Side-chain swaps in a nanobody against a Bacteroidaceae acetyltransferase

A tyrosine projects from a loop of this Bacteroidaceae acetyltransferase, within a site that also takes in charged helical residues and strands of mixed polar and hydrophobic character. The binder is a 125-residue nanobody. All structures and binding changes described here are computed predictions, not measurements.

The target sequence is MQKRFNLQPGAIADLPRMQQTFEASVRQMCNRDYTEAQLDAWIGRATPSRWEELLTGDLQFLLAEEEATKALAGFTSINTQGYLHSMFVHPDYQRQGVATLLLNAAEAFARKHDAPSVHSEVSLTAQPFFTAKGYHIIKEQTVNIHPESLQNAVMEKQL

The starting nanobody is QVQLVETGGGLVQAGGSLRLSCAASGRTARFLSMAWFRQAPGTEREFVALITTNGKTYYADSVKGRFVISRDNDKNMAYLQMNSLKSEDTAIYYCGAAWAHYYFPEDISLDSFYWGQGTQVTVSS

Folding the sequences together gives this model.
């Protein structure tokens, strides 16, 4: 029987499992596109106080939980202007439609708030997924996360 | 692409005020955070202030309490109100725009900004 996933809003209580999912995804899925030093810097920037700031700001967090186990399969966050900040799927839940489920929900949120597009700063690793979903690169860029620099791209889809 | 044009620079006495304006144009300009940087001769371009599309503001410590950044999203304009000016504020002021993300302004690479041509601010003693 195919696994089922429930969507729910993210809250401060979810921070430990979101942080674990983010770290697992970055370490296990991004290492072919970034060095270990770059991944260390990226993970290190996501401090508990930084997570709290993100969760209490203008971002709507959306979580995908496996129905049977209540395990967090992935999460995304988006604001009312269509700025998608994060999209991470736990490695154990890869290739099961979780990223698509989360992206569809984020796009629905953007449509609900009359955003004309969804745009995101997308890691090298995630760019193929977003391209397959109709996103296009509009700017390649570098983010300085001391002592490293990481390449990503701004990608956009008109709604 | 995005184009930025600064206006409002000039000569002003110490203790005075000046207001800079930045007009942004281009299809995606309305989605960008807008910022002011400055550069004095012989120095690197330094961050002054940034405002996100939803109005969150960030300031360099050297200007907090004296400078105010604001924006008009309908006109794609950013403004820098500079009060209590000091001789140390003398510089070329550059308007910058970058895709907004939830990082500290100092983490945004200068190469990731679209830049204007700059406007000179000179504060005389």
């Amino acid at each position: 029987m195919q696994k089922r996933f429930n969507l729910q809003p993210g809250a401060i209580a979810d921070l430990p499992r979101m942080q674990q999912t983010f770290e697992a995804s970055v370490r296990q899925m991004c290492n072919r596109d970034y060095t270990e030093a770059q991944l260390d810097a990226w993970i290190g920037r996501a401090t508990p106080s930084r997570w709290e700031e993100l969760l209490t700001g203008d971002l709507q967090f959306l979580l995908a939980e496996e129905e049977a186990t209540k395990a967090l399969a992935g999460f995304t966050s988006i604001n009312t202007q269509g700025y998608l900040h994060s999209m991470f799927v736990h490695p154990d839940y890869q290739r099961q439609g979780v990223a698509t489920l989360l992206l569809n929900a984020a796009e629905a949120f953007a449509r609900k708030h009359d955003a004309p597009s969804v745009h995101s700063e997308v890691s090298l690793t995630a760019q193929p997924f977003f391209t397959a979903k109709g996103y296009h690169i509009i700017k390649e860029q570098t983010v300085n996360i001391h002592p490293e620099s990481l390449q990503n791209a701004v990608m956009e889809k008109q709604l | 692409q995005v184009q930025l044009v600064e206006t409002g620079g000039g000569l002003v006495q110490a203790g005075g005020s000046l207001r800079l304006s930045c007009a942004a144009s281009g299809r995606t300009a309305r989605f960008l955070s807008m910022a002011w940087f400055r550069q004095a001769p012989g120095t690197e371009r330094e961050f002054v202030a940034l405002i996100t599309t939803n109005g969150k503001t960030y300031y360099a410590d050297s200007v907090k309490g004296r400078f105010v950044i604001s924006r008009d999203n309908d006109k794609n304009m950013a403004y820098l109100q500079m009060n209590s000016l000091k001789s140390e504020d003398t510089a070329i002021y550059y308007c910058g725009a970058a895709w907004a993300h939830y990082y500290f302004p100092e983490d945004i690479s200068l190469d990731s900004f679209y830049w204007g041509q700059g406007t000179q601010v000179t504060v005389s003693s």

Numbering is sequential along each chain, with no antibody scheme. Initially the target's loop tyrosine, Tyr83, meets His101 and Tyr102 of CDR3, the binder's third recognition loop. In CDR1, binder Arg27 pairs with target Glu156, and in CDR2, binder Lys56 pairs with target Glu53. Every swap below is made in the binder.

The first mutant is Asp107→Glu + Asp111→Thr. Asp107 forms a salt bridge with target Arg45 and a backbone hydrogen bond with target Asn144, while Asp111 grazes target Lys139. Carrying both swaps, the binder is predicted to bind better than the start, and both are kept. Glu107 preserves the old bonds and also packs against both partners, whereas Thr111 remains peripheral. Glutamate's extra reach may explain the gain, though neither swap is tested alone.

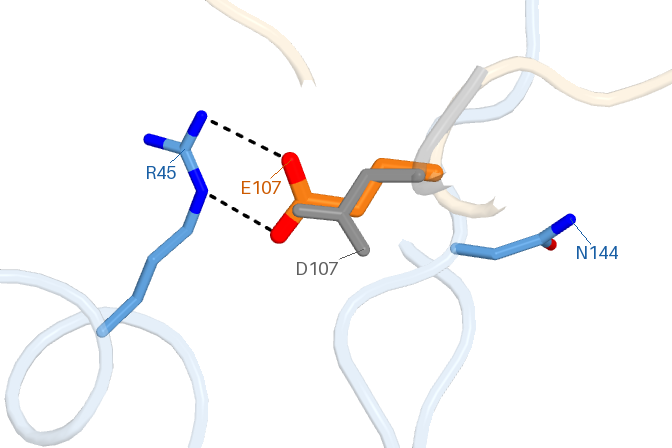
Asp107→Glu, with the old side chain in gray, the new one in orange, and target Arg45 and Asn144 in blue. Throughout, dashed lines are the polar contacts of just the one model drawn; the text follows the consensus of the predictions, so the two can differ.

Leu32→Gln alters a CDR1 residue with no stable target contact. If it is introduced, binding is expected to improve, and this mutant becomes the best design so far. Gln32 hydrogen-bonds to target Asn79 and Gln81 and lies against target Tyr83 and His119. Its amide probably satisfies polar groups that leucine cannot. The binder also shifts, so later mutants start from somewhat different contacts.

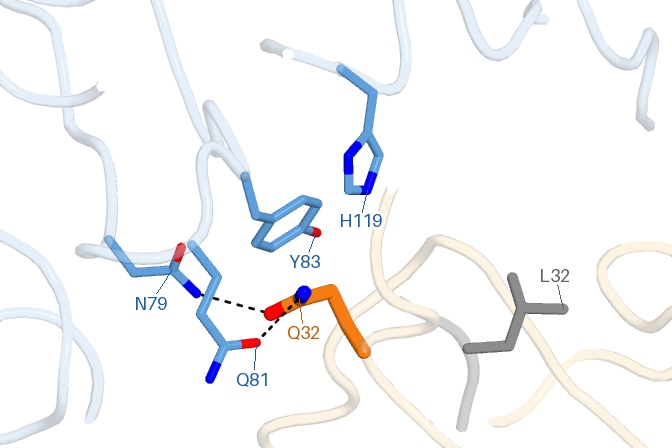
Leu32→Gln beside target Asn79, Gln81, Tyr83 and His119.

In Ala29→Phe + Phe104→Tyr + Glu107→Asp, the alanine skims target Ser117, His119 and Glu156, the phenylalanine rests on target Arg50 and Glu53, and the glutamate bridges target Arg45 and Arg50. The model suggests that these swaps leave affinity far lower than before. The pose moves, Phe29 finds no partner, and Tyr104 hydrogen-bonds to target Glu53. Asp107 keeps target Arg45 but loses Arg50, one possible cause among several.

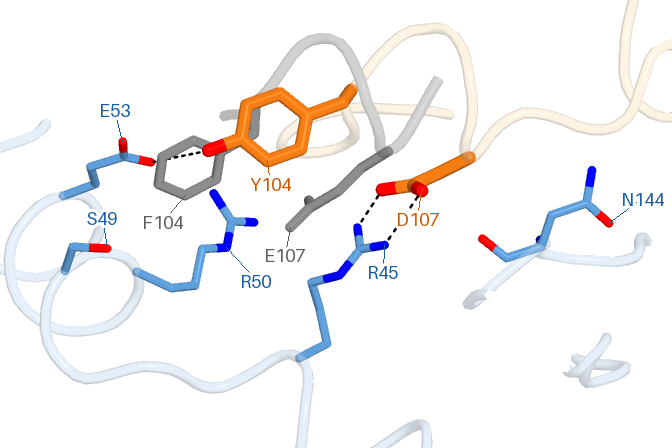
Glu107→Asp and Phe104→Tyr with target Arg45, Ser49, Arg50, Glu53 and Asn144.

Glu107→Arg reverses the charge facing those same target arginines. Modeling suggests that, upon this swap, the binder loses much of its affinity. No reliable pose emerges, but repulsion between like charges is a natural inference.

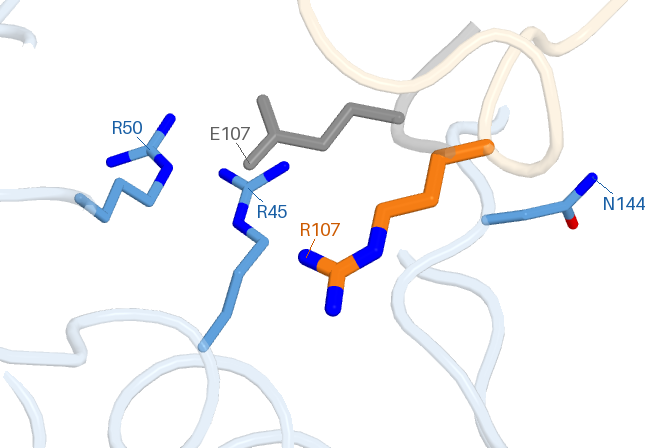
Glu107→Arg, laid onto the earlier pose, with target Arg45, Arg50 and Asn144.

Ser109→Thr + Phe113→Trp + Tyr114→Arg changes the far end of CDR3. Ser109 and Tyr114 hydrogen-bond to the target backbone at Thr142 and Ile138 respectively, and target Lys139 supports Tyr114 and brushes Phe113. Following these swaps, predicted binding is much weaker. None of the new residues holds a contact, and binder Thr111 loses its bond to target Thr142, suggesting that this stretch comes away from the strand.

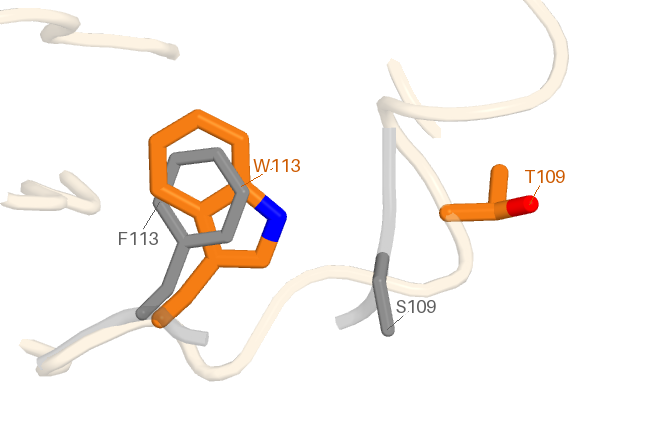
Ser109→Thr and Phe113→Trp, with the old binder laid onto the new pose and no target residue near enough to draw.

Ala29→Ser + Lys56→Arg + Ser112→Val spans all three loops. Lys56 pairs with target Glu53, while Ala29 sits lightly by target His119 and Ser112 by target Gln141. The combination leaves the binder's modeled hold far looser than that of the best design so far. The complex cannot be placed with confidence, so no contacts explain the loss.

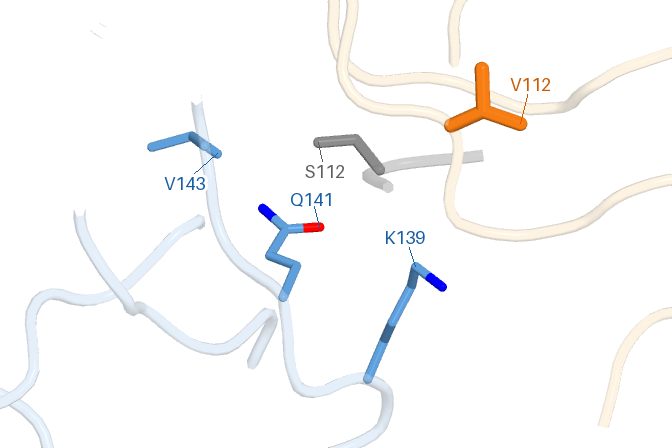
Ser112→Val, laid onto the earlier pose, with target Lys139, Gln141 and Val143.

His101→Pro replaces a residue that lies against target Tyr83 and bonds to it through the backbone. Carrying proline, the binder is predicted to bind worse. The packing survives but the hydrogen bond does not, perhaps because proline lacks an amide hydrogen and restricts the loop's shape.

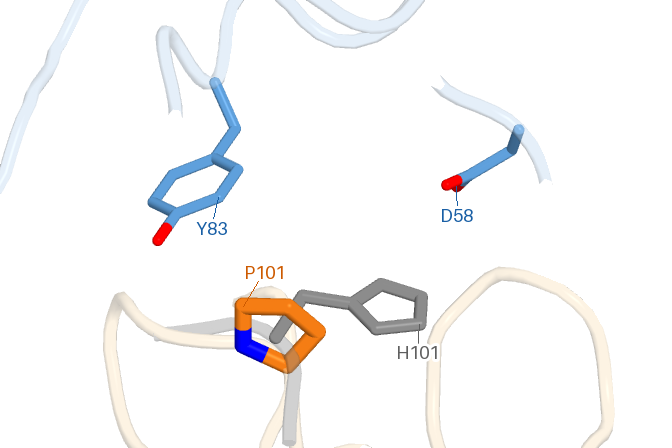
His101→Pro beside target Asp58 and Tyr83.

Ala100→Leu enlarges a side chain resting on target Glu121. If it is introduced, binding is expected to weaken. Leucine meets the same glutamate and gains no other partner, so it probably just puts more hydrocarbon beside a charge that prefers water.

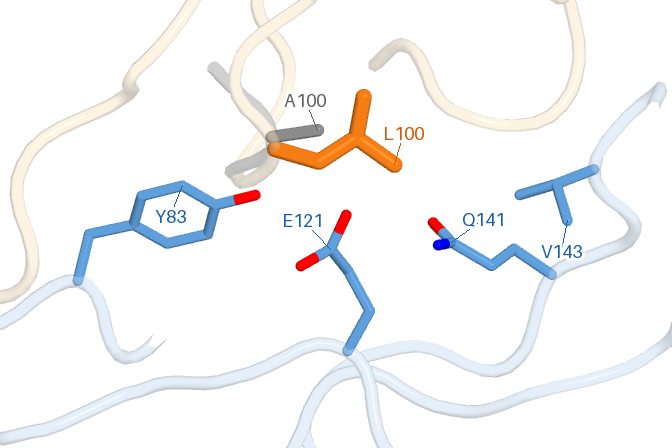
Ala100→Leu among target Tyr83, Glu121, Gln141 and Val143.

Tyr114→Gln removes the residue that lies along target Lys139 and bonds to the backbone of target Ile138. The model suggests that affinity stays about where it was, and the swap is not kept. Gln114 only grazes the lysine, while binder Ala29 gains packing on target Glu156. Either the tyrosine contributes little or adjustments elsewhere compensate.

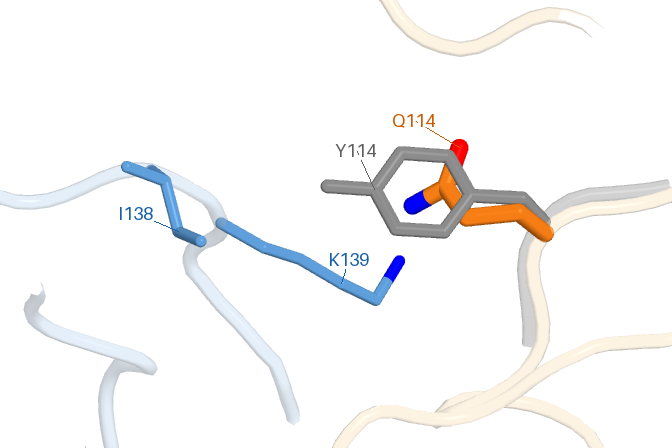
Tyr114→Gln beside target Ile138 and Lys139.

Ala100→Asn returns to the alanine against target Glu121. Modeling suggests that the binder roughly retains its affinity, and alanine stays. Asn100 both touches and hydrogen-bonds to the glutamate, and binder Arg30 gains a bond to target Gln81. The amide may offset the cost of added bulk in a way leucine cannot.

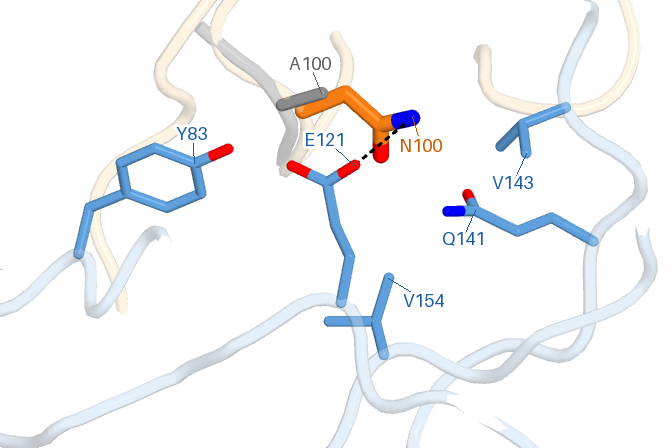
Ala100→Asn among target Tyr83, Glu121, Gln141, Val143 and Val154.

Gln32→Ile exchanges the amide bonded to target Asn79 and Gln81 for a branched hydrocarbon. Following this swap, the binder is predicted to bind far more weakly. Isoleucine, like the original leucine, makes no lasting contact, which supports the idea that this patch rewards hydrogen bonding.

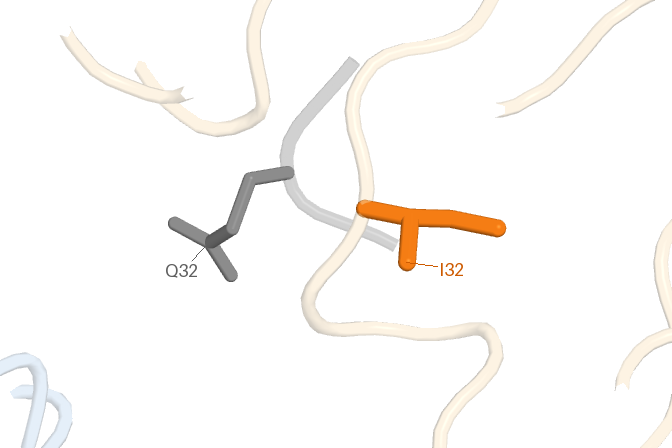
Gln32→Ile, with the old binder laid onto the new pose and no target residue near enough to draw.

In Trp99→Leu + Glu107→Asp + Ser112→Val, the tryptophan covers target His119, Ile138, Lys139 and Val154, the glutamate bridges the target arginines, and the serine skims target Gln141. Together the swaps leave the computed hold much looser. Val112 settles against that glutamine, but Leu99 misses target Lys139, and Asp107 keeps its salt bridges without packing on target Arg45. Binder Ser109 and Thr111 also lose hydrogen bonds to the strand, so the cost may be distributed.

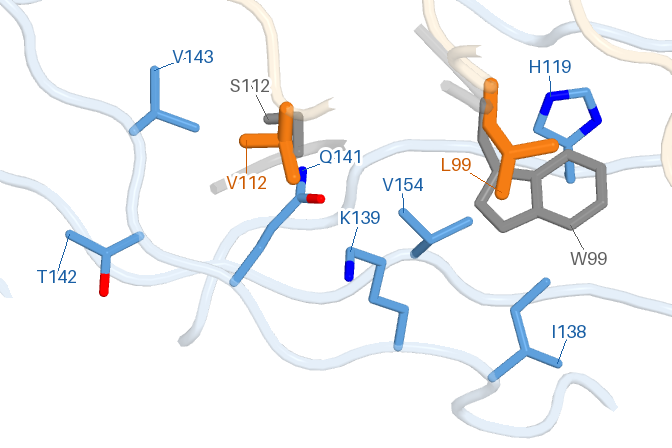
Trp99→Leu and Ser112→Val with target His119, Ile138, Lys139, Gln141 and Val154.

Gln32→Asn + Trp99→Tyr + Ala100→Ser alters the partners of target Asn79 and Gln81, of the patch around target Ile138, and of target Glu121. Carrying these swaps, the binder is predicted to bind far worse. Tyr99 keeps most of tryptophan's contacts, and Ser100 hydrogen-bonds to the glutamate. Asn32 bonds to target His119 instead of Asn79 and Gln81, so it may be too short, although its effect is not isolated.

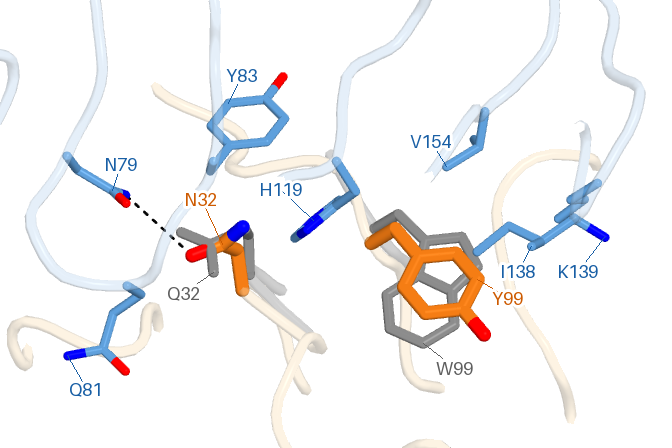
Trp99→Tyr and Gln32→Asn with target Asn79, Gln81, Tyr83, His119, Ile138, Lys139 and Val154.

Tyr103→Leu + Phe104→Leu replaces adjacent rings. Tyr103 nestles among target Glu53, Leu54, Leu59 and His85 and hydrogen-bonds to target Asp58, while Phe104 rests on target Arg50 and Glu53. If both leucines are introduced, binding is expected to weaken sharply. Leu103 touches only target Arg50 and Leu54, Leu104 disengages, and binder Glu107 loses target Arg45. The rings plausibly both cover the helix and position the nearby glutamate.

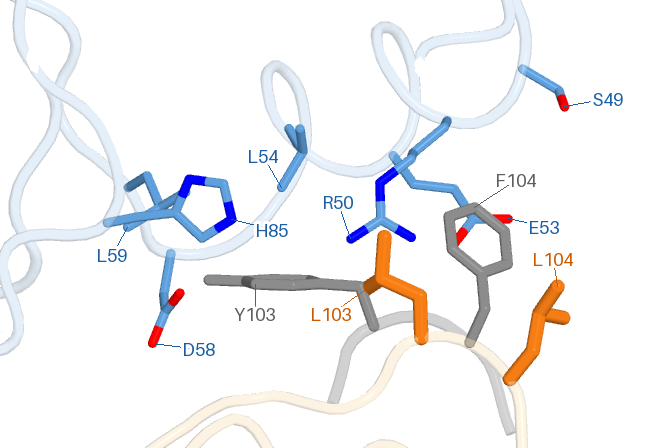
Tyr103→Leu and Phe104→Leu with target Arg50, Glu53, Leu54, Asp58, Leu59 and His85.

Tyr103→Gln + Phe113→Tyr changes that same tyrosine and a ring in slight contact with target Lys139. The model suggests that the pair leaves affinity much lower. Tyr113 behaves like its predecessor, but Gln103 holds nothing, and binder Phe104 and Glu107 lose packing on the target arginines. The missing ring at 103 is the likelier cause, though unproven.

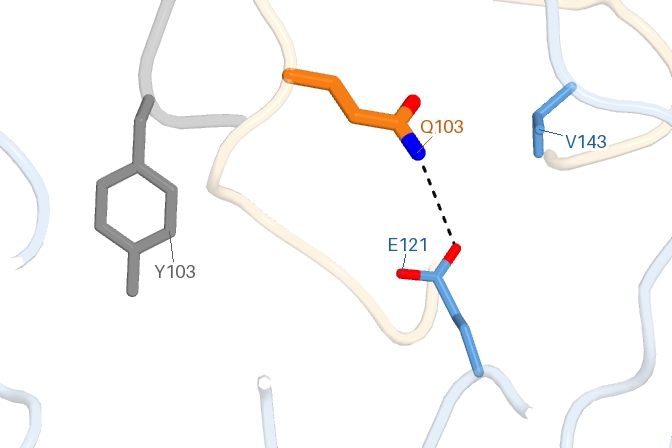
Tyr103→Gln, with the old binder laid onto the new pose, near target Glu121 and Val143.

Ala100→Ile + Phe113→Ile affects the contact with target Glu121 and the glancing one with target Lys139. Modeling suggests that the binder loses affinity. Ile100 scarcely meets the glutamate, Ile113 has no partner, and in the shifted pose binder Gln32 loses target Asn79 and Tyr83. Hydrophobic bulk at 100 may again be unwelcome, but either swap could contribute.

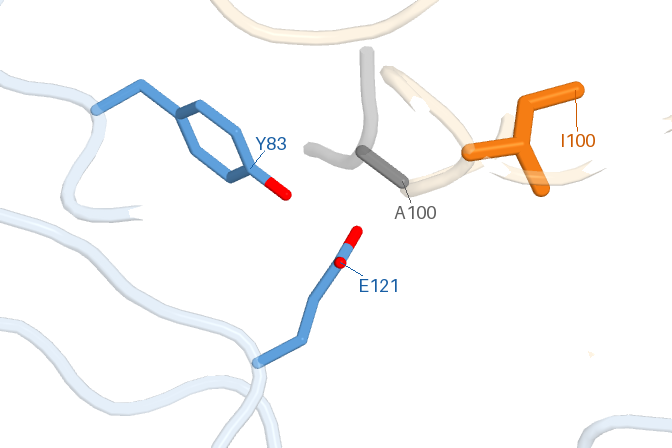
Ala100→Ile beside target Tyr83 and Glu121.

In Phe104→Ala + Thr111→Phe, the old ring lies on target Arg50 and Glu53, and the threonine hydrogen-bonds to target Lys139 and Thr142. Following these swaps, modeled binding is far weaker. Ala104 loses contact, Phe111 merely brushes the strand, and binder Glu107 loses its salt bridge to target Arg45. CDR3 seems to loosen at helix and strand alike.

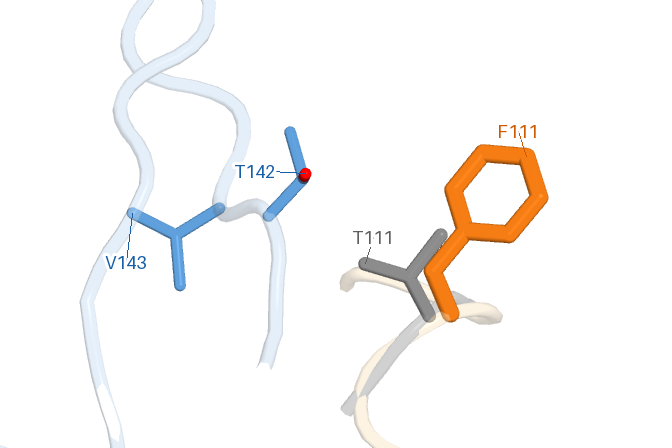
Thr111→Phe beside target Thr142 and Val143.

Trp99→Leu + Ala100→Gly + His101→Arg rewrites consecutive residues that rest on the target's Ile138 patch, Glu121 and Tyr83 respectively. The swaps leave the predicted hold tighter than that of the best design so far, and all are kept. Arg101 retains histidine's contacts and adds a salt bridge to target Asp58. Leu99 still packs against target Ile138 and Val154 and keeps the backbone bond to target His119, while Gly100 makes little contact. Binder Arg27 trades target Glu156 for the backbone of target Ile138. The new charge pair, perhaps helped by glycine's flexibility, is a plausible explanation, but no swap can be credited alone.

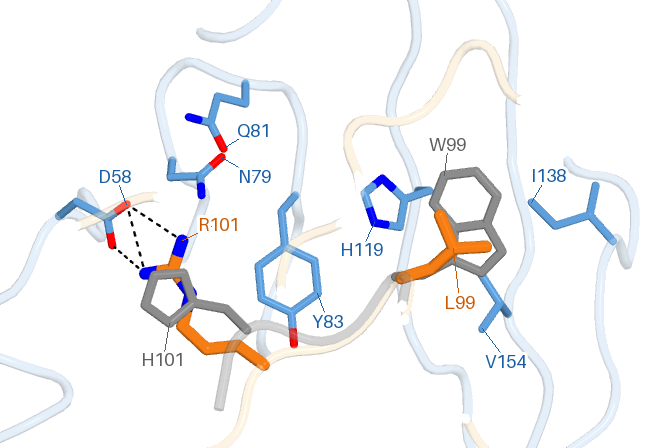
Trp99→Leu and His101→Arg with target Asp58, Tyr83, His119, Ile138 and Val154.

The best design overall therefore carries Leu32→Gln + Trp99→Leu + Ala100→Gly + His101→Arg + Asp107→Glu + Asp111→Thr. It is predicted to bind far better than the start, and its interface is modeled with confidence.

Its sequence is QVQLVETGGGLVQAGGSLRLSCAASGRTARFQSMAWFRQAPGTEREFVALITTNGKTYYADSVKGRFVISRDNDKNMAYLQMNSLKSEDTAIYYCGAALGRYYFPEEISLTSFYWGQGTQVTVSS

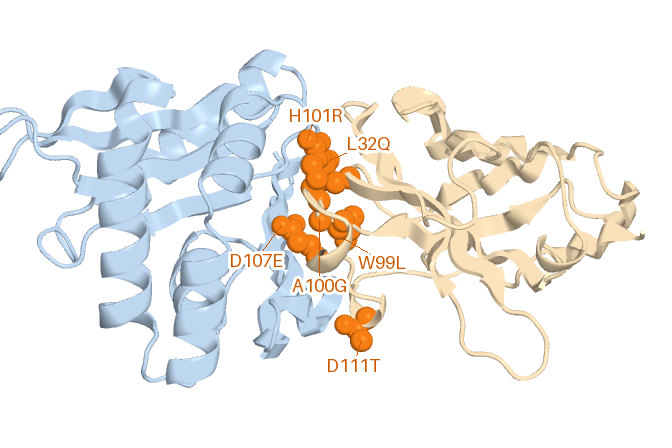
The final complex, with the target in pale blue, the binder in pale orange, and side chains that differ from the start as orange spheres.

For this target, the predictions most clearly favor glutamine at binder position 32, reaching target Asn79 and Gln81, and an acid at 107, preferably glutamate, facing target Arg45 and Arg50. Combined swaps point to aromatic rings at binder 103 and 104 against the helix, arginine at 101 for target Asp58 and Tyr83, and small hydroxyl residues at 109 and 111 along the strand around target Thr142. Binder position 99 suits a hydrophobic side chain over target Ile138 and Val154, with leucine sufficient alongside Gly100 and Arg101, while 114 tolerates glutamine. The predictions disfavor aliphatic side chains at binder 32, hydrophobic bulk at 100, proline at 101, loss of the rings at 103 and 104, and positive charge at 107.